# Designing a nanobody against a spore coat protein

A glutamate stands out on the helical surface of the target, a spore coat protein, offering a negative charge between an arginine and a leucine. The binder is a nanobody with three variable loops, CDR1 to CDR3. Every structure and binding effect described here is computed, and none has been measured.

Target sequence: MQSTNMQPLSGKELEYIVDSISNEELLLKQCAATAASIQHPAIQQACLQLARTHEHHLNLLSNALQQHQQLAPMQPQQ

Starting nanobody: DVQLVESGGGLVQPGGSLRLSCAASESISNFTLMAWYRQGPGEQRELVAVILSDDSTAYADSVKGRFTISRDNAKNMVYLLMSNLRPEDTAVYYCNRGSNGPWGQGTQVTVSS

In silico complex, binder last:
């Protein structure tokens, strides 16, 4: 497998990414549920926009994690 | 920039069922929020259902238990299965990505005896 010019992630950085993914998933689902329960259209739209923002963050974090997994050699600590 | 076209509306009796379709011009797989809205006569457009990229869903209280939103990523389709329809479900139904526009033509659902 061919490596890229991307720096390997430390164990601490990996942990931050995994934790951030978990937080973004929770917020995404809470925003969607809140939007469905709100009657006011402008507030509902704001909640949906927040949900889309969290989805975008999930994409960025997941892509970063995937690129790290593809480029990293076998971890010494398996 | 995604074009969304609604279809499947019609005239149905109370208690009936109908499935609406939303065809997308581009891929709707992974990481795309999709939603159904409706606008009844003289009413403001209201959110009906939301589906997330992991197929998690959320519904307005007025339709919970009667409507089911779903998606088929291979066909770039989002669906709204409506059952036990009531006259107050009469509306033009729209799909979009949970934004306040742009809106398509929608598809008319009329529930009357």
């Amino acid at each position: 497998m061919q490596s890229t010019n991307m720096q390997p992630l430390s164990g601490k950085e990996l942990e931050y990414i995994v934790d951030s993914i978990s937080n973004e998933e929770l917020l995404l689902k809470q925003c969607a549920a809140t939007a469905a329960s709100i009657q006011h259209p402008a507030i509902q739209q704001a909640c949906l926009q927040l949900a889309r923002t969290h989805e975008h963050h999930l994409n960025l974090l997941s892509n970063a994690l995937q690129q790290h997994q593809q480029l990293a050699p076998m971890q010494p600590q398996q | 920039d995604v074009q969304l076209v609604e279809s499947g509306g019609g005239l149905v009796q109370p208690g009936g069922s109908l499935r609406l379709s939303c065809a997308a011009s581009e891929s709707i797989s992974n990481f795309t929020l999709m939603a159904w809205y409706r606008q009844g006569p003289g009413e403001q457009r209201e959110l009906v259902a939301v589906i997330l990229s992991d197929d998690s869903t959320a519904y307005a209280d007025s339709v919970k238990g009667r409507f089911t939103i779903s998606r088929d990523n291979a066909k770039n389709m989002v669906y709204l299965l409506m059952s036990n329809l009531r006259p107050e479900d009469t509306a033009v139904y729209y799909c979009n990505r949970g934004s306040n526009g742009p809106w398509g033509q929608g598809t008319q659902v009329t529930v009357s005896s």

Residues are numbered sequentially along each chain, not by an antibody scheme. Each variant is made from, and compared with, the current lead, initially the starting nanobody.

1. What does F31H/L33V do to a nanobody with no reliable placement on the target? It ranks worse. These CDR1 changes make one side chain more polar and the other smaller, but placement stays uncertain, so no contacts explain the result.

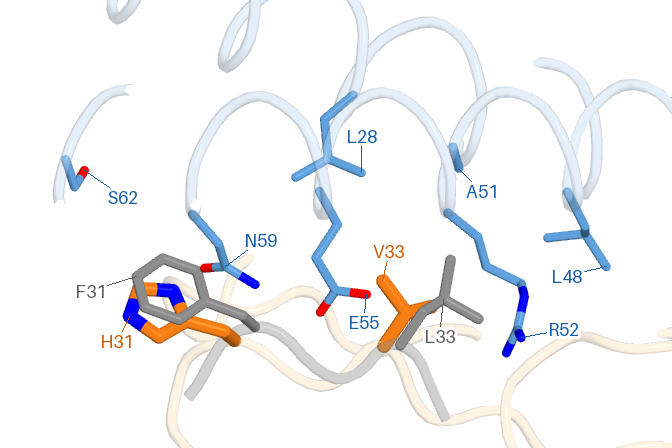
F31H/L33V, with old side chains gray, new ones orange and target residues, including Leu28 and Glu55, blue. Here and below, any dashes link polar atoms that lie close in one sampled model; a bond that most other predictions lack is treated as absent in the text.

2. How does F31T/S99N fare, removing a CDR1 ring and adding a CDR3 amide? Predicted binding is essentially unchanged, and the current lead stays. Neither position has dependable contacts before or after.

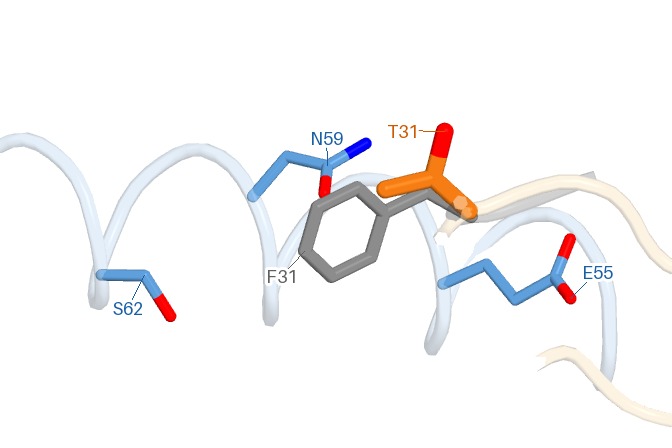
F31T with target Glu55, Asn59 and Ser62.

3. What comes of S53T/Y59I, which puts two branched side chains in CDR2? The variant ranks about the same and is set aside. How it meets the target remains unresolved.

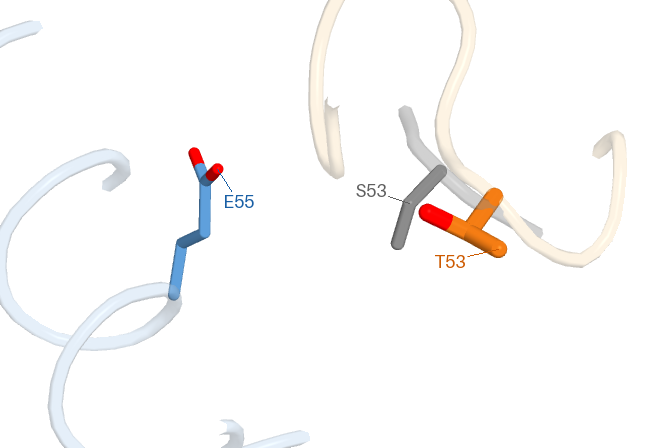
S53T with target Glu55.

4. What is the effect of T32W/D54E, a large ring in CDR1 and a longer acid in CDR2? The pair is predicted to weaken binding. Without a trustworthy model of either complex, the cause is unknown.

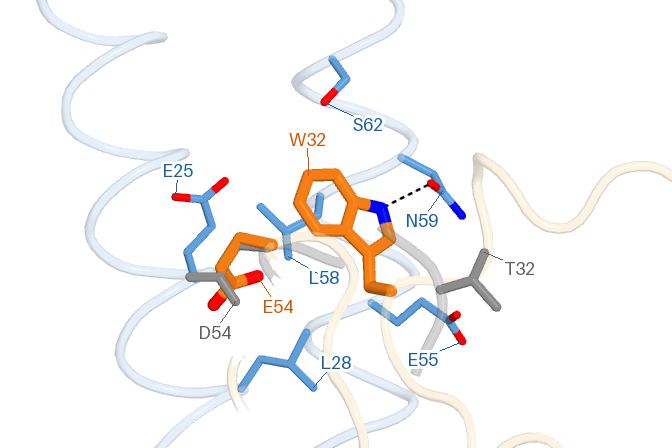
T32W/D54E with target residues including Glu25, Leu28 and Glu55.

5. Where does S56R/R97G rank, adding an arginine to CDR2 and removing one from CDR3? It is roughly level with the current lead and is not kept. No definite binding position emerges.

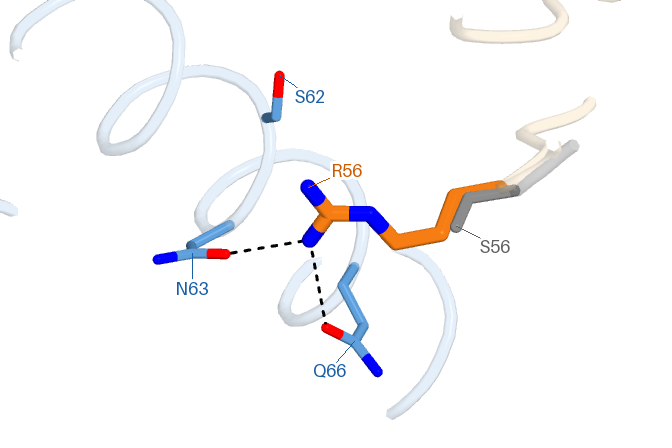
S56R with target Ser62, Asn63 and Gln66.

6. How does Y59H/G98W compare, shrinking a CDR2 ring and replacing a flexible CDR3 glycine with tryptophan? It scores below the current lead. The interface is too uncertain to suggest why.

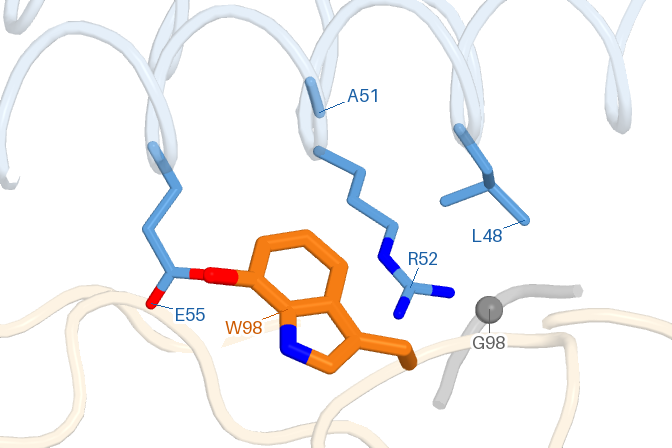
G98W with target Leu48, Ala51, Arg52 and Glu55.

7. What follows from T32Y/N100G, which adds a ring to CDR1 and strips a side chain from CDR3? Predicted binding is reduced. Again there are no reliable contacts to interpret.

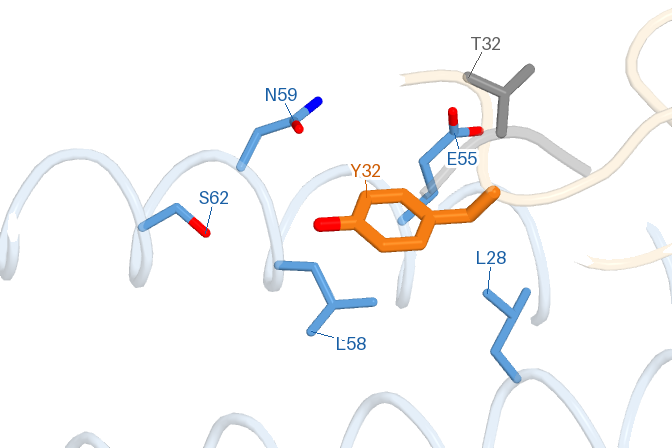
T32Y with target residues including Leu28, Glu55 and Leu58.

8. What about T32R/A58Y, which enlarges two small residues with no established contacts, in CDR1 and CDR2? It ranks far better and becomes the current lead. The nanobody now has a defined position. Its Arg32 lies against target Leu28, Glu55 and Leu58, with a backbone hydrogen bond to Glu55, while its Tyr58 covers target Ala32 and Ala33. Arginine's long stem probably suits the leucines, and the small alanines leave room for a ring, but neither change can be credited alone.

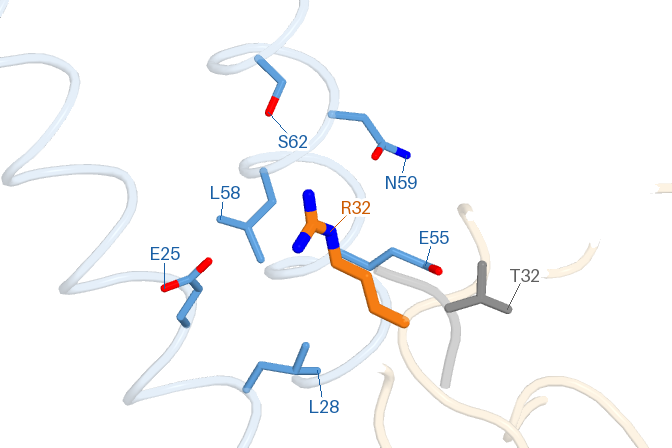
T32R with target residues including Leu28, Glu55 and Leu58.

9. Binder Leu33 grazes target Leu28, Ala32, Ala51 and Glu55, and binder Tyr59 grazes target Ala36, so what does L33A/Y59H do? Predicted binding is greatly reduced, and the defined placement is lost. Such light contacts hardly explain this, though Leu33 may help shape CDR1.

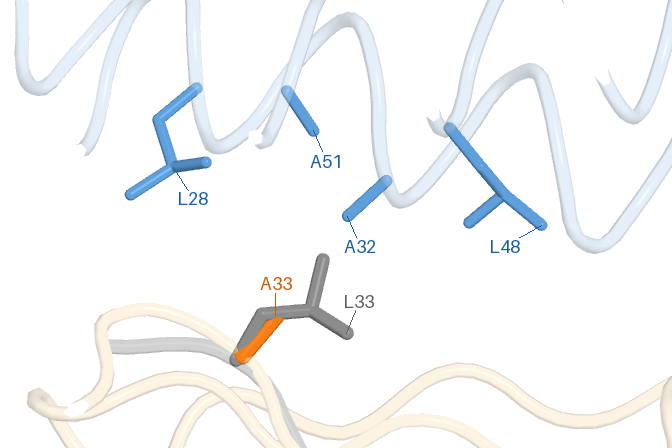
L33A with target Leu28, Ala32, Leu48 and Ala51.

10. Binder Asp54 forms a salt bridge with target Lys29, and binder Tyr58 covers the alanine pair, so how does D54S/Y58I rank? It ranks far worse. No convincing interface remains, plausibly because a charge pair and a broad, flat contact disappear together.

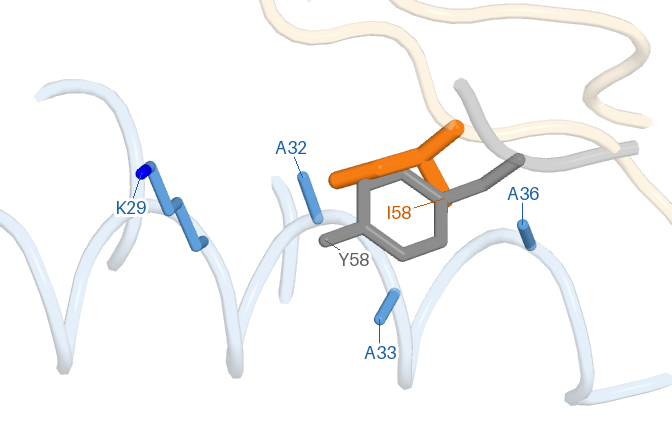
Y58I with target Lys29, Ala32, Ala33 and Ala36.

11. In CDR2, Leu52 rests on target Lys29 and Ala32 while Tyr59 brushes target Ala36, so what does L52I/Y59F bring? Predicted binding is improved, and both changes are carried forward. Binder Ile52 sits against target Leu28 and Lys29, and Phe59 keeps the light contact. Binder Asn30 gains packing and a backbone hydrogen bond with target Asn59, although Arg32 stops packing against target Leu28. A small resettling of the loops may account for the gain.

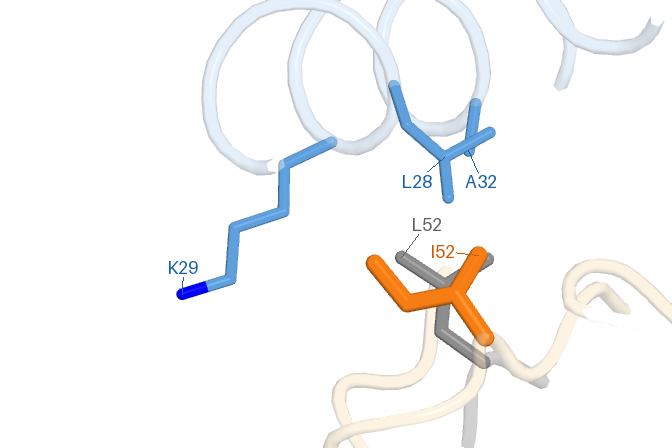
L52I with target Leu28, Lys29 and Ala32.

12. Binder Phe31 only just reaches target Glu55, and binder Ser53 skims target Leu28, so what is expected of F31I/S53D? It scores above the current lead and replaces it. Ile31 remains peripheral, binder Arg97 now leans on target Arg52, and binder Asp53 and Asp54 lie near target Glu25. Like charges normally repel, so the contacts explain the gain poorly, though the added packing may contribute.

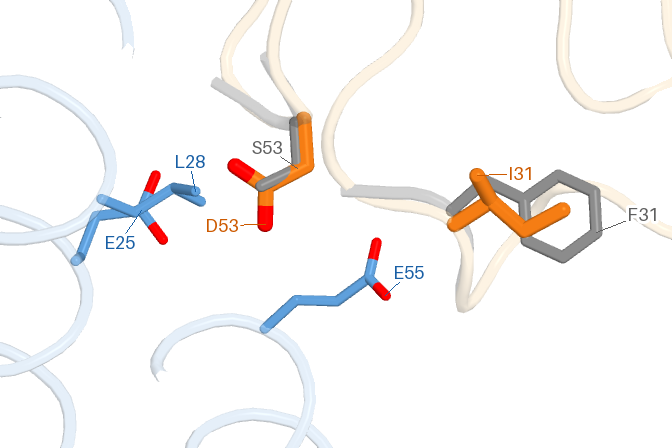
F31I/S53D with target Glu25, Leu28 and Glu55.

13. Binder Arg32 now hydrogen-bonds to target Asn59 and Ser62 besides its Glu55 and Leu58 contacts, and binder Ser56 brushes target Lys29, so how does R32L/S56F fare? It is predicted to be very harmful. The nanobody's position becomes uncertain. Leucine cannot make side-chain hydrogen bonds, a likely cause, but the bulk of Phe56 could also matter.

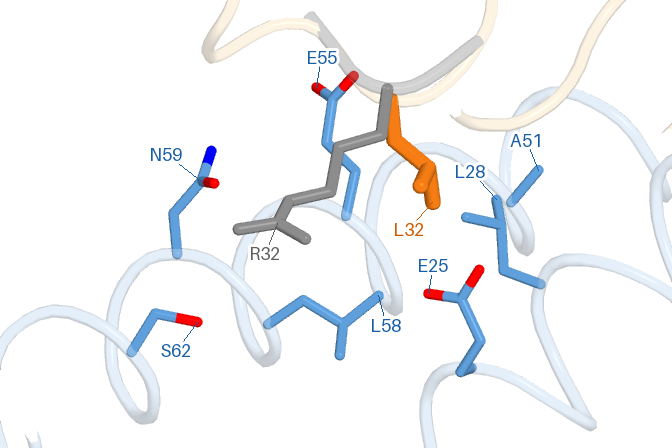
R32L with target residues including Glu55, Asn59 and Ser62.

14. What happens when R32Y/Y58D replaces both that arginine and the ring over the target's alanine pair? The variant ranks far worse, and the nanobody shifts. Its Tyr32 packs against target Leu28, Glu55 and Leu58 and keeps the backbone bond, but lacks the bonds to Asn59 and Ser62. Its Asp58 rests only on target Ala33, and its Asp54 loses the salt bridge. Lost polar contacts and a charge on a nonpolar patch may both be costly.

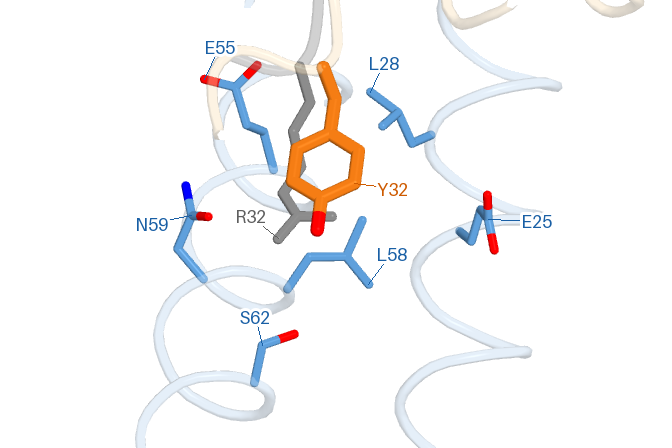
R32Y with target residues including Leu28, Glu55 and Leu58.

15. How does R32F/S99N do, changing the same arginine and a CDR3 serine that skims target Gln45 and Arg52? It scores far below the current lead, with no dependable placement. S99N was part of a harmless pair in variant 2, which points to the loss of arginine, though that comparison lacked a defined interface.

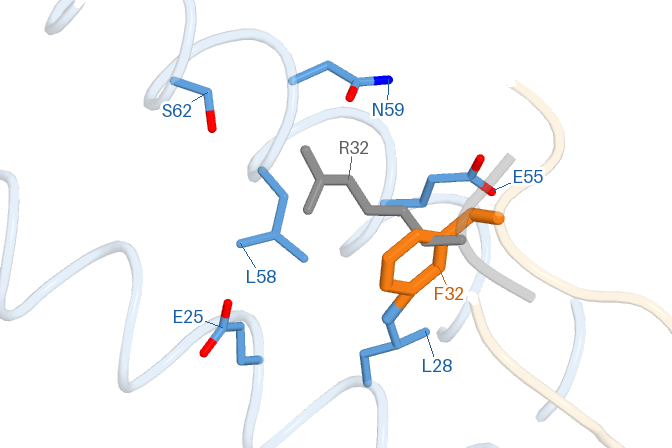
R32F with target residues including Glu55, Leu58 and Asn59.

16. Binder Ile31 grazes target Glu55 and binder Arg32 lies along it, so what does I31L/R32E do? It is predicted to weaken binding greatly. The nanobody moves, with Glu32 resting on target Leu48 and forming a salt bridge with target Arg52. Binder Leu31 has no steady contact, and Asn30 lets go of target Asn59. The reversed charge may be repelled by Glu55, and the new bridge apparently does not compensate.

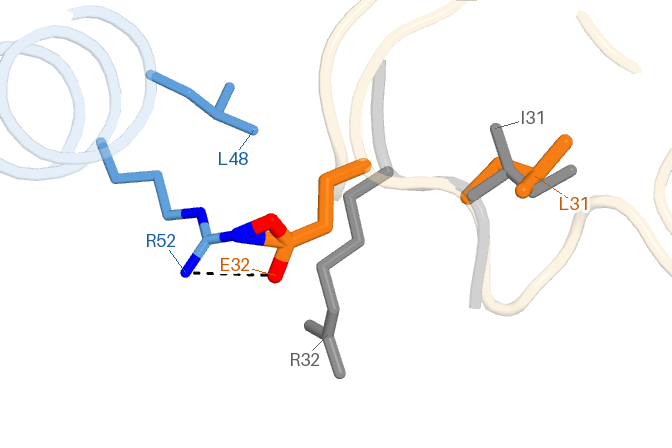
I31L/R32E with target Leu48 and Arg52.

17. Binder Asp54 pairs with target Lys29, and Gly98 in CDR3 lightly meets target Gln45 and Leu48, so where does D54S/G98Y rank? It ranks worse. Tyr98 packs against target Leu48, Ala51 and Arg52 and hydrogen-bonds to Glu55, and binder Arg32 gains a salt bridge to target Glu25. However, Ser54 has no lasting contact, and binder Asn30 and Arg32 lose their bonds to target Asn59. These losses seem to outweigh the additions.

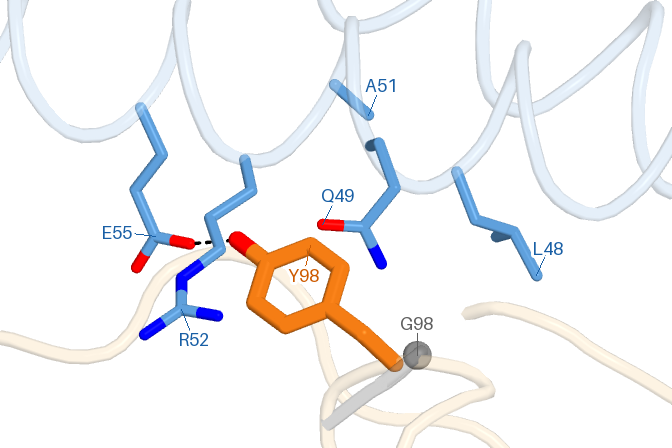
G98Y with target residues including Leu48, Arg52 and Glu55.

The best design overall is variant 12, which carries F31I/T32R/L52I/S53D/A58Y/Y59F. It ranks far better than the start and has a confidently predicted interface.

Final nanobody: DVQLVESGGGLVQPGGSLRLSCAASESISNIRLMAWYRQGPGEQRELVAVIIDDDSTYFADSVKGRFTISRDNAKNMVYLLMSNLRPEDTAVYYCNRGSNGPWGQGTQVTVSS

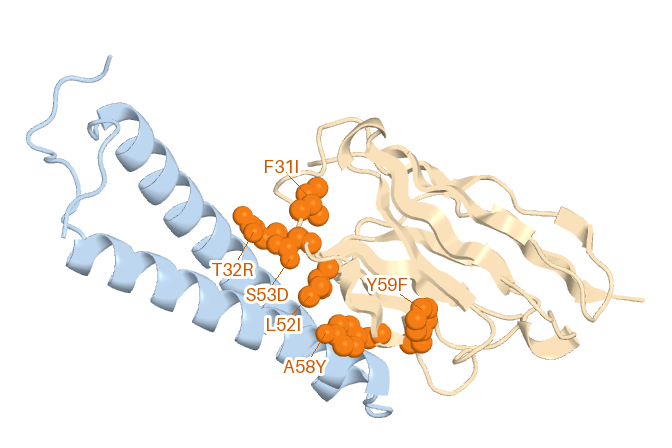
The final complex, with the target pale blue, the binder pale orange and side chains that differ from the start as orange spheres.

The predictions favor a binder that grips the target's helices through CDR1 and CDR2. Binder position 32 calls for arginine, long enough to lie along target Glu55 and Leu58 while hydrogen-bonding to Asn59 and Ser62, with binder Asn30 also holding Asn59. Position 58 favors a tyrosine ring over target Ala32 and Ala33. Target Lys29 is best met by an acid at binder position 54 and a branched hydrophobic residue at 52. Framework Leu47 adds packing against target Ala35 and Gln44, and Arg97 in CDR3 forms a salt bridge with target Glu55.

Because the changes came in pairs, these individual preferences are inferences. The predictions argue against hydrophobic, aromatic or acidic replacements for binder Arg32, and against shrinking Leu33, removing the Asp54 charge or the Tyr58 ring, or placing histidine at 59. They also favor keeping the bonds to target Lys29 and Asn59 over trading them for extra contact elsewhere.